A two-helix minibinder against a bacterial MPN domain-containing protein

The target was a bacterial MPN domain-containing protein, or possibly one domain of it: MVLKLDPDPLQAIVAHAESTYPEECCGLLLGSADSTSNAVVEVKPVENCWSAEPALPSELRQALTAPVESLDKTRRYEIAPEAMLAAMREGRDRNLAIVGIYHSHPDQPAVPSECDRQLAWQHYSYVIVSVERGSAIEGRSWRLDANHQFQPEKILQSSSAEMPSENWERMSMGNGRSVSQKPVPHYPV

The starting design was a 66-residue minibinder: SKLTPKEKQVKKDRLQKRILISVIQNLIARYEEKIREGTATPKVLEDLKDKKEFLAEVERDLRNIR

A model of the two together, with the target as the first chain:
Amino acid sequence: MVLKLDPDPLQAIVAHAESTYPEECCGLLLGSADSTSNAVVEVKPVENCWSAEPALPSELRQALTAPVESLDKTRRYEIAPEAMLAAMREGRDRNLAIVGIYHSHPDQPAVPSECDRQLAWQHYSYVIVSVERGSAIEGRSWRLDANHQFQPEKILQSSSAEMPSENWERMSMGNGRSVSQKPVPHYPV
Amino acid sequence: SKLTPKEKQVKKDRLQKRILISVIQNLIARYEEKIREGTATPKVLEDLKDKKEFLAEVERDLRNIR
């Protein structure tokens, strides 16, 4: 199985991830699926609705209770089901469906967490963009196997192999980012 | 053995609804956990009621896909 993800949709994901840093961004991938691939036609950014309820306001009240460690809150995202339904309705009018979800990992690798795995659905592609110090450095795609374990999914750009990779490299080098590596649309073999 | 284009579309529509149902069920489970912990606010109780109604609506939609 592969994910067809052209440069323009990929750049929309990257831009959203970078602009949301240091928080996780998320969104929906609209497109089509066949027996061998998901194909992205449109990226739909959505609000990350994860509520880190401020159970402990400011440092004064926290000093009165035992410290609470919550690493999962800084690596969590949530998409409202109402936003998913709205996207499904918009897609139906255009013969598109939700084929996947994307989110970013601020200062973490583009590898799914256990929370990502537990919340994932089969048939969806999961694009993760690693944003290191505010710059997207890697993008990878993942899908669940029959045992509910994530497996790497190959990212395939448009049908012309000689065009996307060369132009992609030249565009990313000129932007003044310290790490010019954009997420590679292809998963390394 | 092979599905017609109409049958393939029905299968896709059903899959999307099942996924949405799972999303709503997970959210309901989180709200119910807050109730069990004694940390549920009136907002959580209202949201739980609304999500249960939404779940029932989506479940009916799934049953009616043809």

All structures and outcomes below are computed predictions, untested by experiment.

The site centred on a target helix presenting Pro81, Met84, Leu85 and Met88, beside a loop carrying Trp121, His123 and Tyr124. Charged residues, including Glu78, Glu82, Arg89 and Arg92, bordered this largely nonpolar surface. The binder's first helix covered it with Leu15, Gln16, Ile19, Leu20, Ser22, Val23, Ile24 and Leu27, while the second contributed Lys51 and Phe54. All mutations were in the binder.

1. The predicted effect of D13E+F54L+D61E was favorable for binding relative to the start. Neither aspartate had made a steady contact, whereas Glu13 on the first helix formed a salt bridge with target Arg92, and Glu61 on the second paired with Arg89. Leu54 kept the phenylalanine's contacts with target Pro81 and Glu82 but gave up Leu85, which binder Val58 now met. Glutamate's longer reach may have helped, although no mutation was isolated. This mutant became the running best.

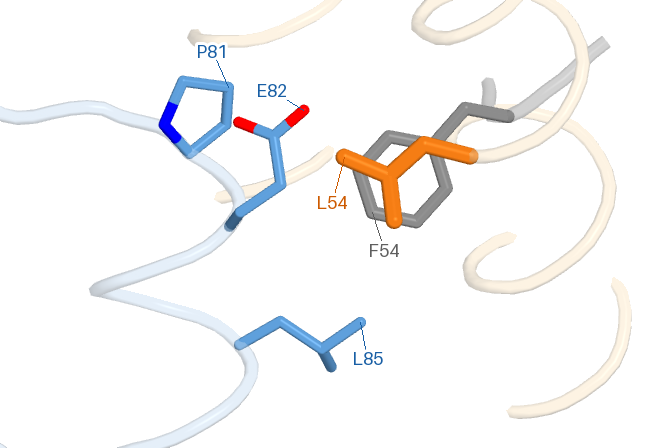
F54L beside target Pro81, Glu82 and Leu85, with the old side chain gray, the new one orange and target residues blue. Only one of the repeated predictions is pictured each time, with dashes for its possible hydrogen bonds; a bond that most other predictions lack is treated as absent in the text.

2. Frankly, the L27T+L54H+V58I mutant looked like a large step backward in the prediction, and it could not be placed reliably on the target. In the running best, Leu27 and Leu54 had rested against target Pro81, and Val58 against Leu85. Making both leucines more polar probably weakened that hydrophobic cover, though crowding by isoleucine was also possible. The mutations were dropped.

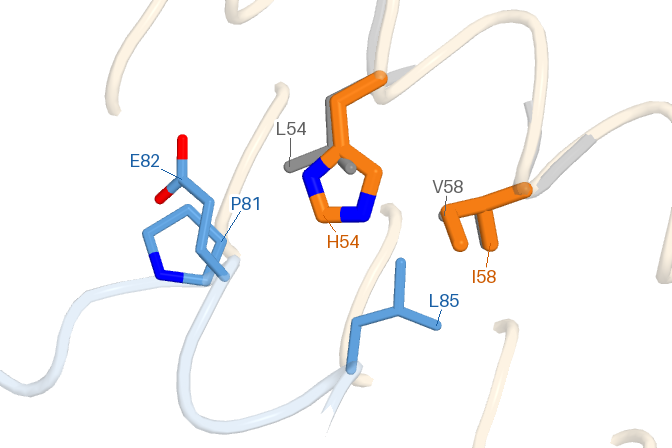
L54H and V58I, laid onto the earlier pose, near target Pro81, Glu82 and Leu85.

3. Computed against the running best, L15R+Q16I was strongly negative for binding and was discarded. No dependable binding geometry emerged. On the first helix, Leu15 had contacted target His123, and Gln16 had fitted against Met88, Ala97 and Ile98. Arginine brought charge to a packing position, while isoleucine removed an amide capable of hydrogen bonding. Either could have been responsible.

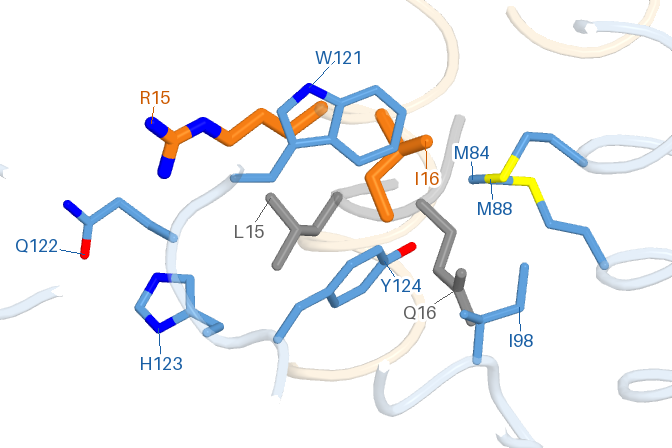
Q16I and L15R with target Met88, Ile98, His123 and Tyr124.

4. For E13D+Q16V+S22W, the predicted affinity declined sharply, and the running best stood. The mutant's placement was uncertain. Previously, Glu13 had paired with target Arg92, Gln16 had lain against Met88, Ala97 and Ile98, and Ser22 had sat against Trp121. A short, branched valine may have been a poor substitute for glutamine, or tryptophan too bulky for the serine's space.

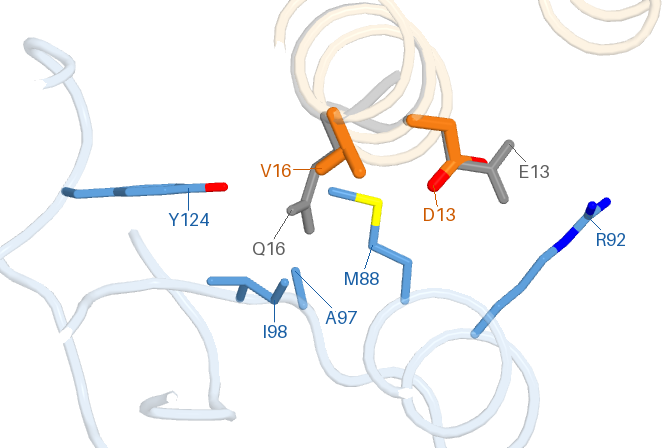
Q16V and E13D, laid onto the earlier pose, near target Met88, Arg92, Ala97 and Ile98.

5. R30Y+E57D was likely a major setback and was not kept. Arg30, on the first helix, had formed a salt bridge with target Glu78 and lain along the stretch from Pro54 to Pro57; tyrosine retained only Pro57. On the second helix, shortening Glu57 removed its bridge to target Arg89. The binder shifted, and its Lys34 left target Pro54, suggesting that one or both charge pairs had helped hold it in position.

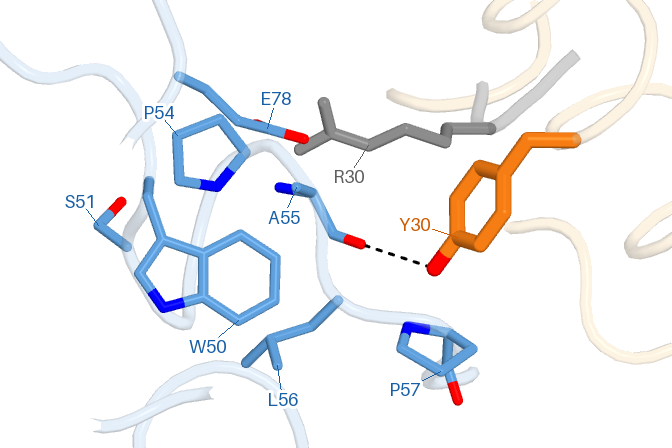
R30Y beside target Trp50, Pro54, Pro57 and Glu78.

6. The modelled effect of L15K+L20R was highly unfavorable for binding, and the mutant was set aside without a credible docked arrangement. Leu15 had touched target His123, while Leu20 had occupied the middle of the site, among Pro81, Met84, Leu85 and Met88. Burying an arginine there would be expected to be costly, although Lys15 may have shared the blame.

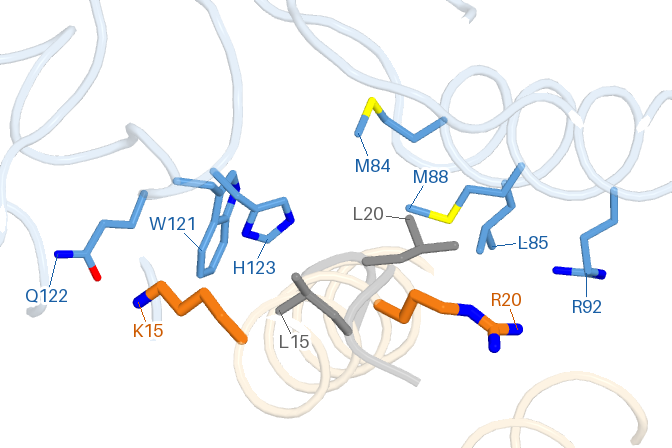
L20R and L15K with target Met84, Leu85, Met88 and His123.

7. On balance, the V44T+E61D mutant looked like a wash in the prediction, leaving the running best unchanged. Position 44, on the second helix, made no steady contact as either residue. Asp61 kept the bridge to target Arg89, so glutamate's extra length was apparently dispensable in this background. Binder Lys17 also came close to the similarly charged Arg89.

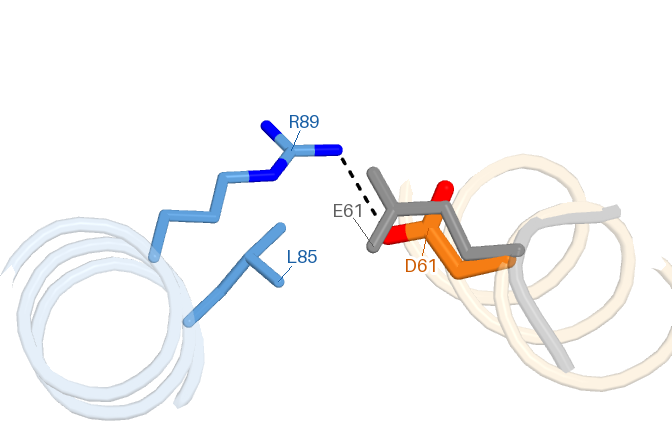
E61D beside target Leu85 and Arg89.

8. Computed against the running best, I19E+E61L was flat for binding and was not carried forward. Glu19 still lay against target Trp121 but lost the isoleucine's contact with Tyr124, and binder Ser22 parted from Trp121. Leu61 exchanged the bridge to target Arg89 for packing against Leu85. Either both positions were tolerant or the new hydrophobic contact offset the losses.

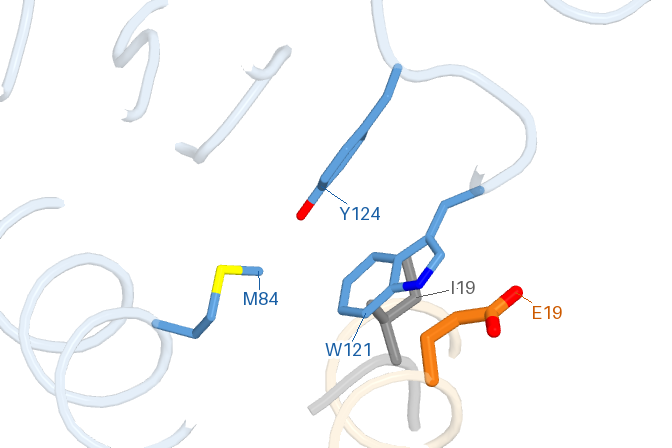
I19E with target Met84, Trp121 and Tyr124.

9. For R30Y+E61L, the expected affinity declined, and the mutant was rejected. Tyr30 held none of the arginine's contacts, including the bridge to target Glu78. Leu61 again reached target Leu85, but the binder moved, separating its Lys34 from Pro54 and its Val58 from Leu85. Because E61L had been tolerated in mutant 8, and both R30Y mutants shifted and fared worse, losing Arg30 was the likelier cause.

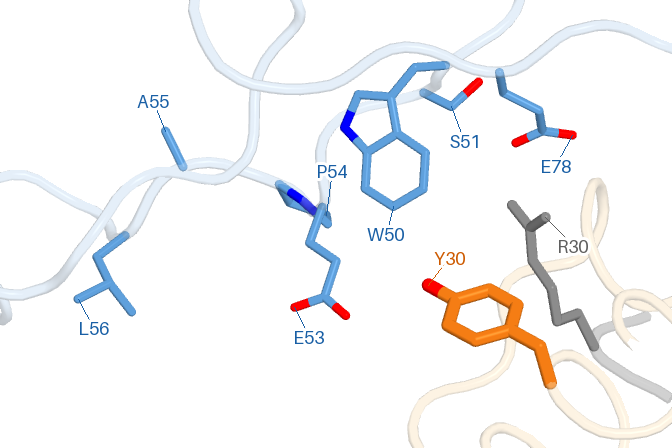
R30Y near target Trp50, Glu53, Pro54 and Glu78.

10. K17R+I19V was likely neutral, and the running best stayed. Lys17 had only grazed target Leu85 and Met88; arginine settled against Met88 but brought its positive charge near Arg92. The smaller Val19 kept target Trp121 and lost Tyr124. Together with mutant 8, this suggested that position 19 did not need to reach Tyr124.

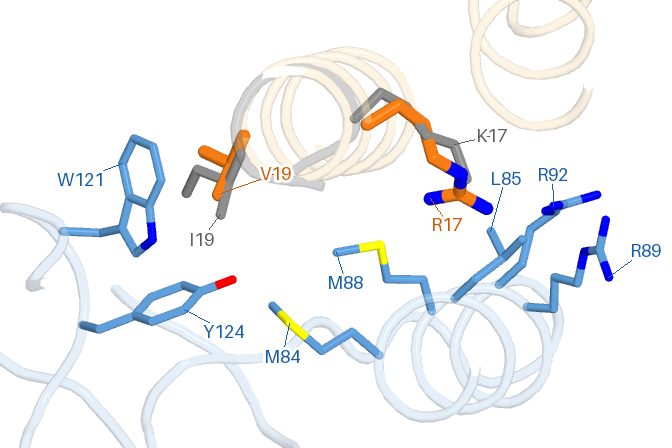
K17R and I19V with target Met88, Arg92, Trp121 and Tyr124.

11. The predicted effect of K17L+V44T was favorable for binding, and this mutant became the running best. Leu17 merely brushed target Met88, but it removed a positive charge from the neighbourhood of Arg89 and Arg92. Thr44 formed a hydrogen bond to target Glu53, which valine's side chain could not, while binder Lys34 lost Pro54. V44T had brought no evident gain in mutant 7, which pointed toward relief of repulsion at position 17. However, the hydrogen bond had been absent there, so both mutations may have contributed.

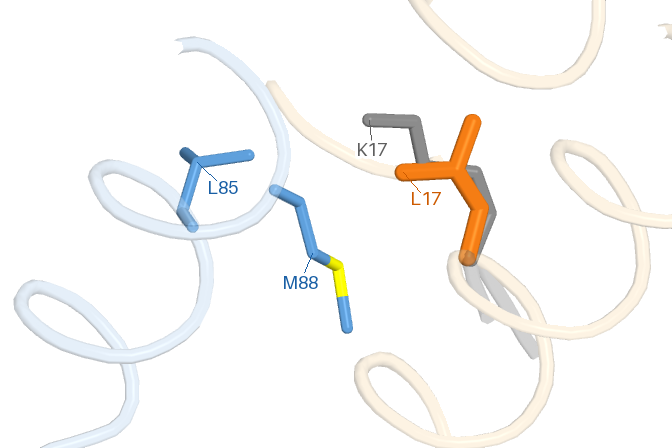
K17L beside target Leu85 and Met88.

12. Plainly, the S22W+K43Y+K51F mutant looked like a long step backward in the prediction. It had no trustworthy placement and was dropped. On the second helix, Lys43 had scarcely reached target Glu53, but Lys51 had both covered Pro81 and paired with Glu82, a salt bridge phenylalanine could not make. S22W again put a bulky ring where serine had met target Trp121, though it was never tested alone.

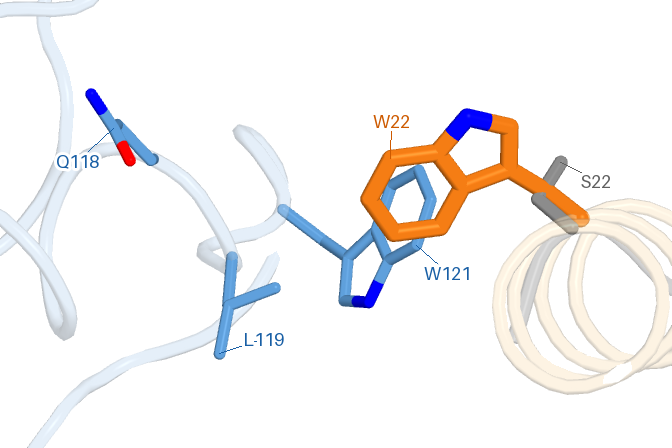
S22W, laid onto the earlier pose, near target Gln118, Leu119 and Trp121.

13. Computed against the running best, I24Q+E57Q was strongly negative for binding and was not retained. Ile24 had pressed against target Pro81, and Glu57 had paired with Arg89. The new contacts could not be assigned with confidence, but one glutamine made a hydrophobic position polar and the other removed a complementary charge, both plausible costs.

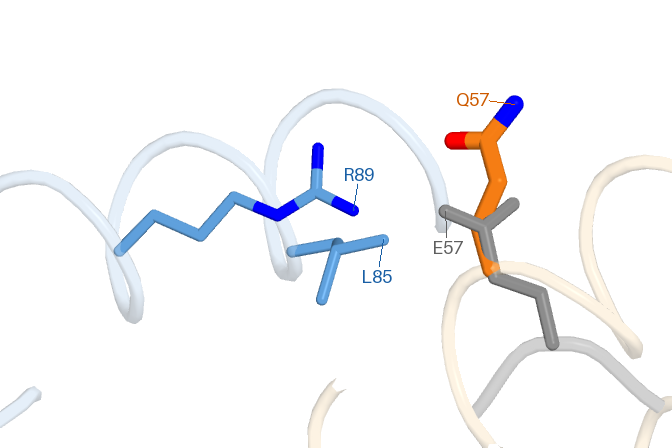
E57Q beside target Leu85 and Arg89.

14. For I24Y+K43H, the modelled affinity fell steeply, the binder's position was unresolved, and the running best stood. Since Lys43 had made only glancing contact with target Glu53, suspicion fell mainly on position 24. Tyrosine may have been too large for the space isoleucine filled against target Pro81.

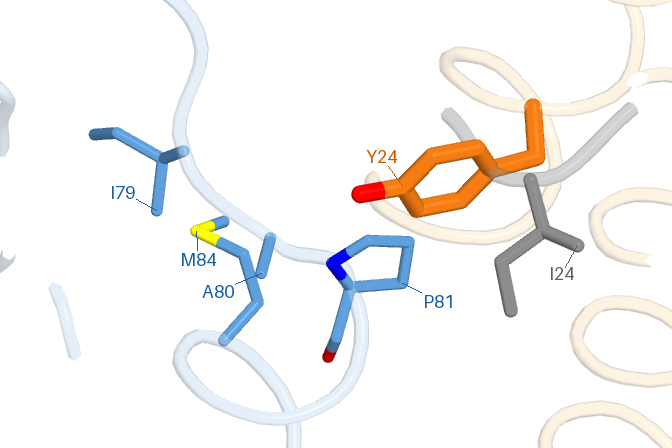
I24Y with target Ile79, Ala80, Pro81 and Met84.

15. K12R+E13D was likely an improvement and became the running best. On the first helix, Lys12 had only skimmed target Ala33. Arg12 hydrogen-bonded to both the backbone and side chain of target Asn95 and rested on Ala97. Asp13 stayed against target Arg92 but lost the salt bridge. Elsewhere, binder Gln16 gained packing against Ile98 and a hydrogen bond to Tyr124, and binder Ile65 met Arg92. Arginine's multiple hydrogen-bond donors offered a plausible explanation, although the mutations were not separated. The result also made E13D an unlikely sole cause of the decline in mutant 4.

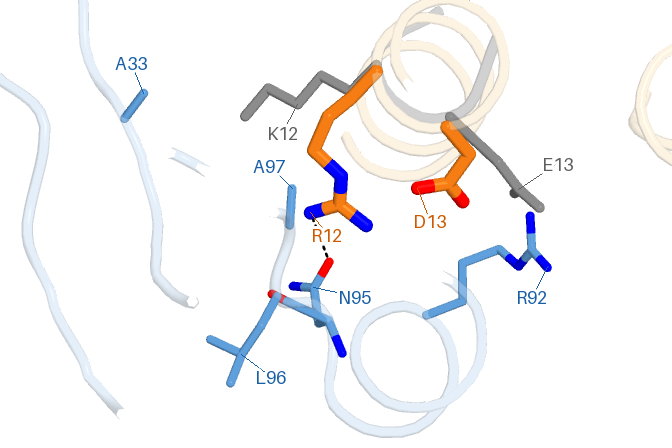
K12R and E13D with target Ala33, Arg92, Asn95 and Ala97.

Mutant 15 was the best design overall and was predicted to bind far better than the start. It carried K12R+K17L+V44T+F54L+D61E, with position 13 back at its original aspartate: SKLTPKEKQVKRDRLQLRILISVIQNLIARYEEKIREGTATPKTLEDLKDKKELLAEVERELRNIR

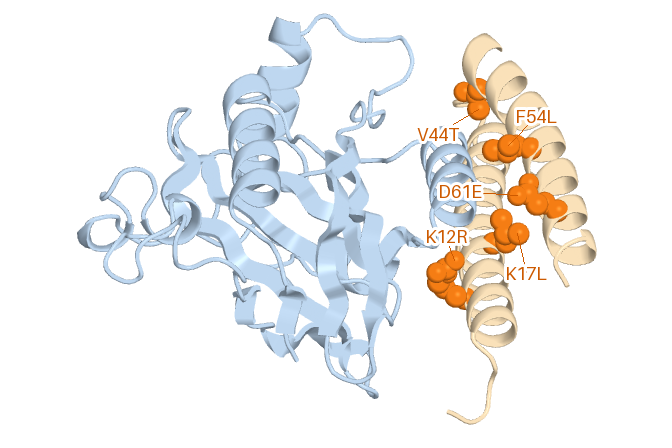
The final complex, with the target pale blue, the binder pale orange and side chains that differ from the start as orange spheres.

For this target, the predictions favored an aliphatic centre: binder Leu20, Val23, Ile24, Leu27, Leu54 and Val58 over the target helix from Pro81 to Met88. Beside it, they favored Leu15 against target His123, a small Ser22 against Trp121, and hydrogen-bonding side chains at positions 12 and 16, with arginine reaching target Asn95 and glutamine reaching Ile98 and Tyr124. At the rim they favored complementary charges, pairing binder Arg30 with Glu78, Lys51 with Glu82, and Glu57 and Glu61 with the target's Arg89 and Arg92 patch, near which an uncharged residue 17 appeared preferable. Binder positions 13, 19 and 61 tolerated some variation. Although every mutant combined changes, the predictions argued against polar or charged residues in the centre, positive charge at 15, β-branched residues at 16, large aromatics at 22 or 24, and giving up the salt bridges at 30, 51 and 57.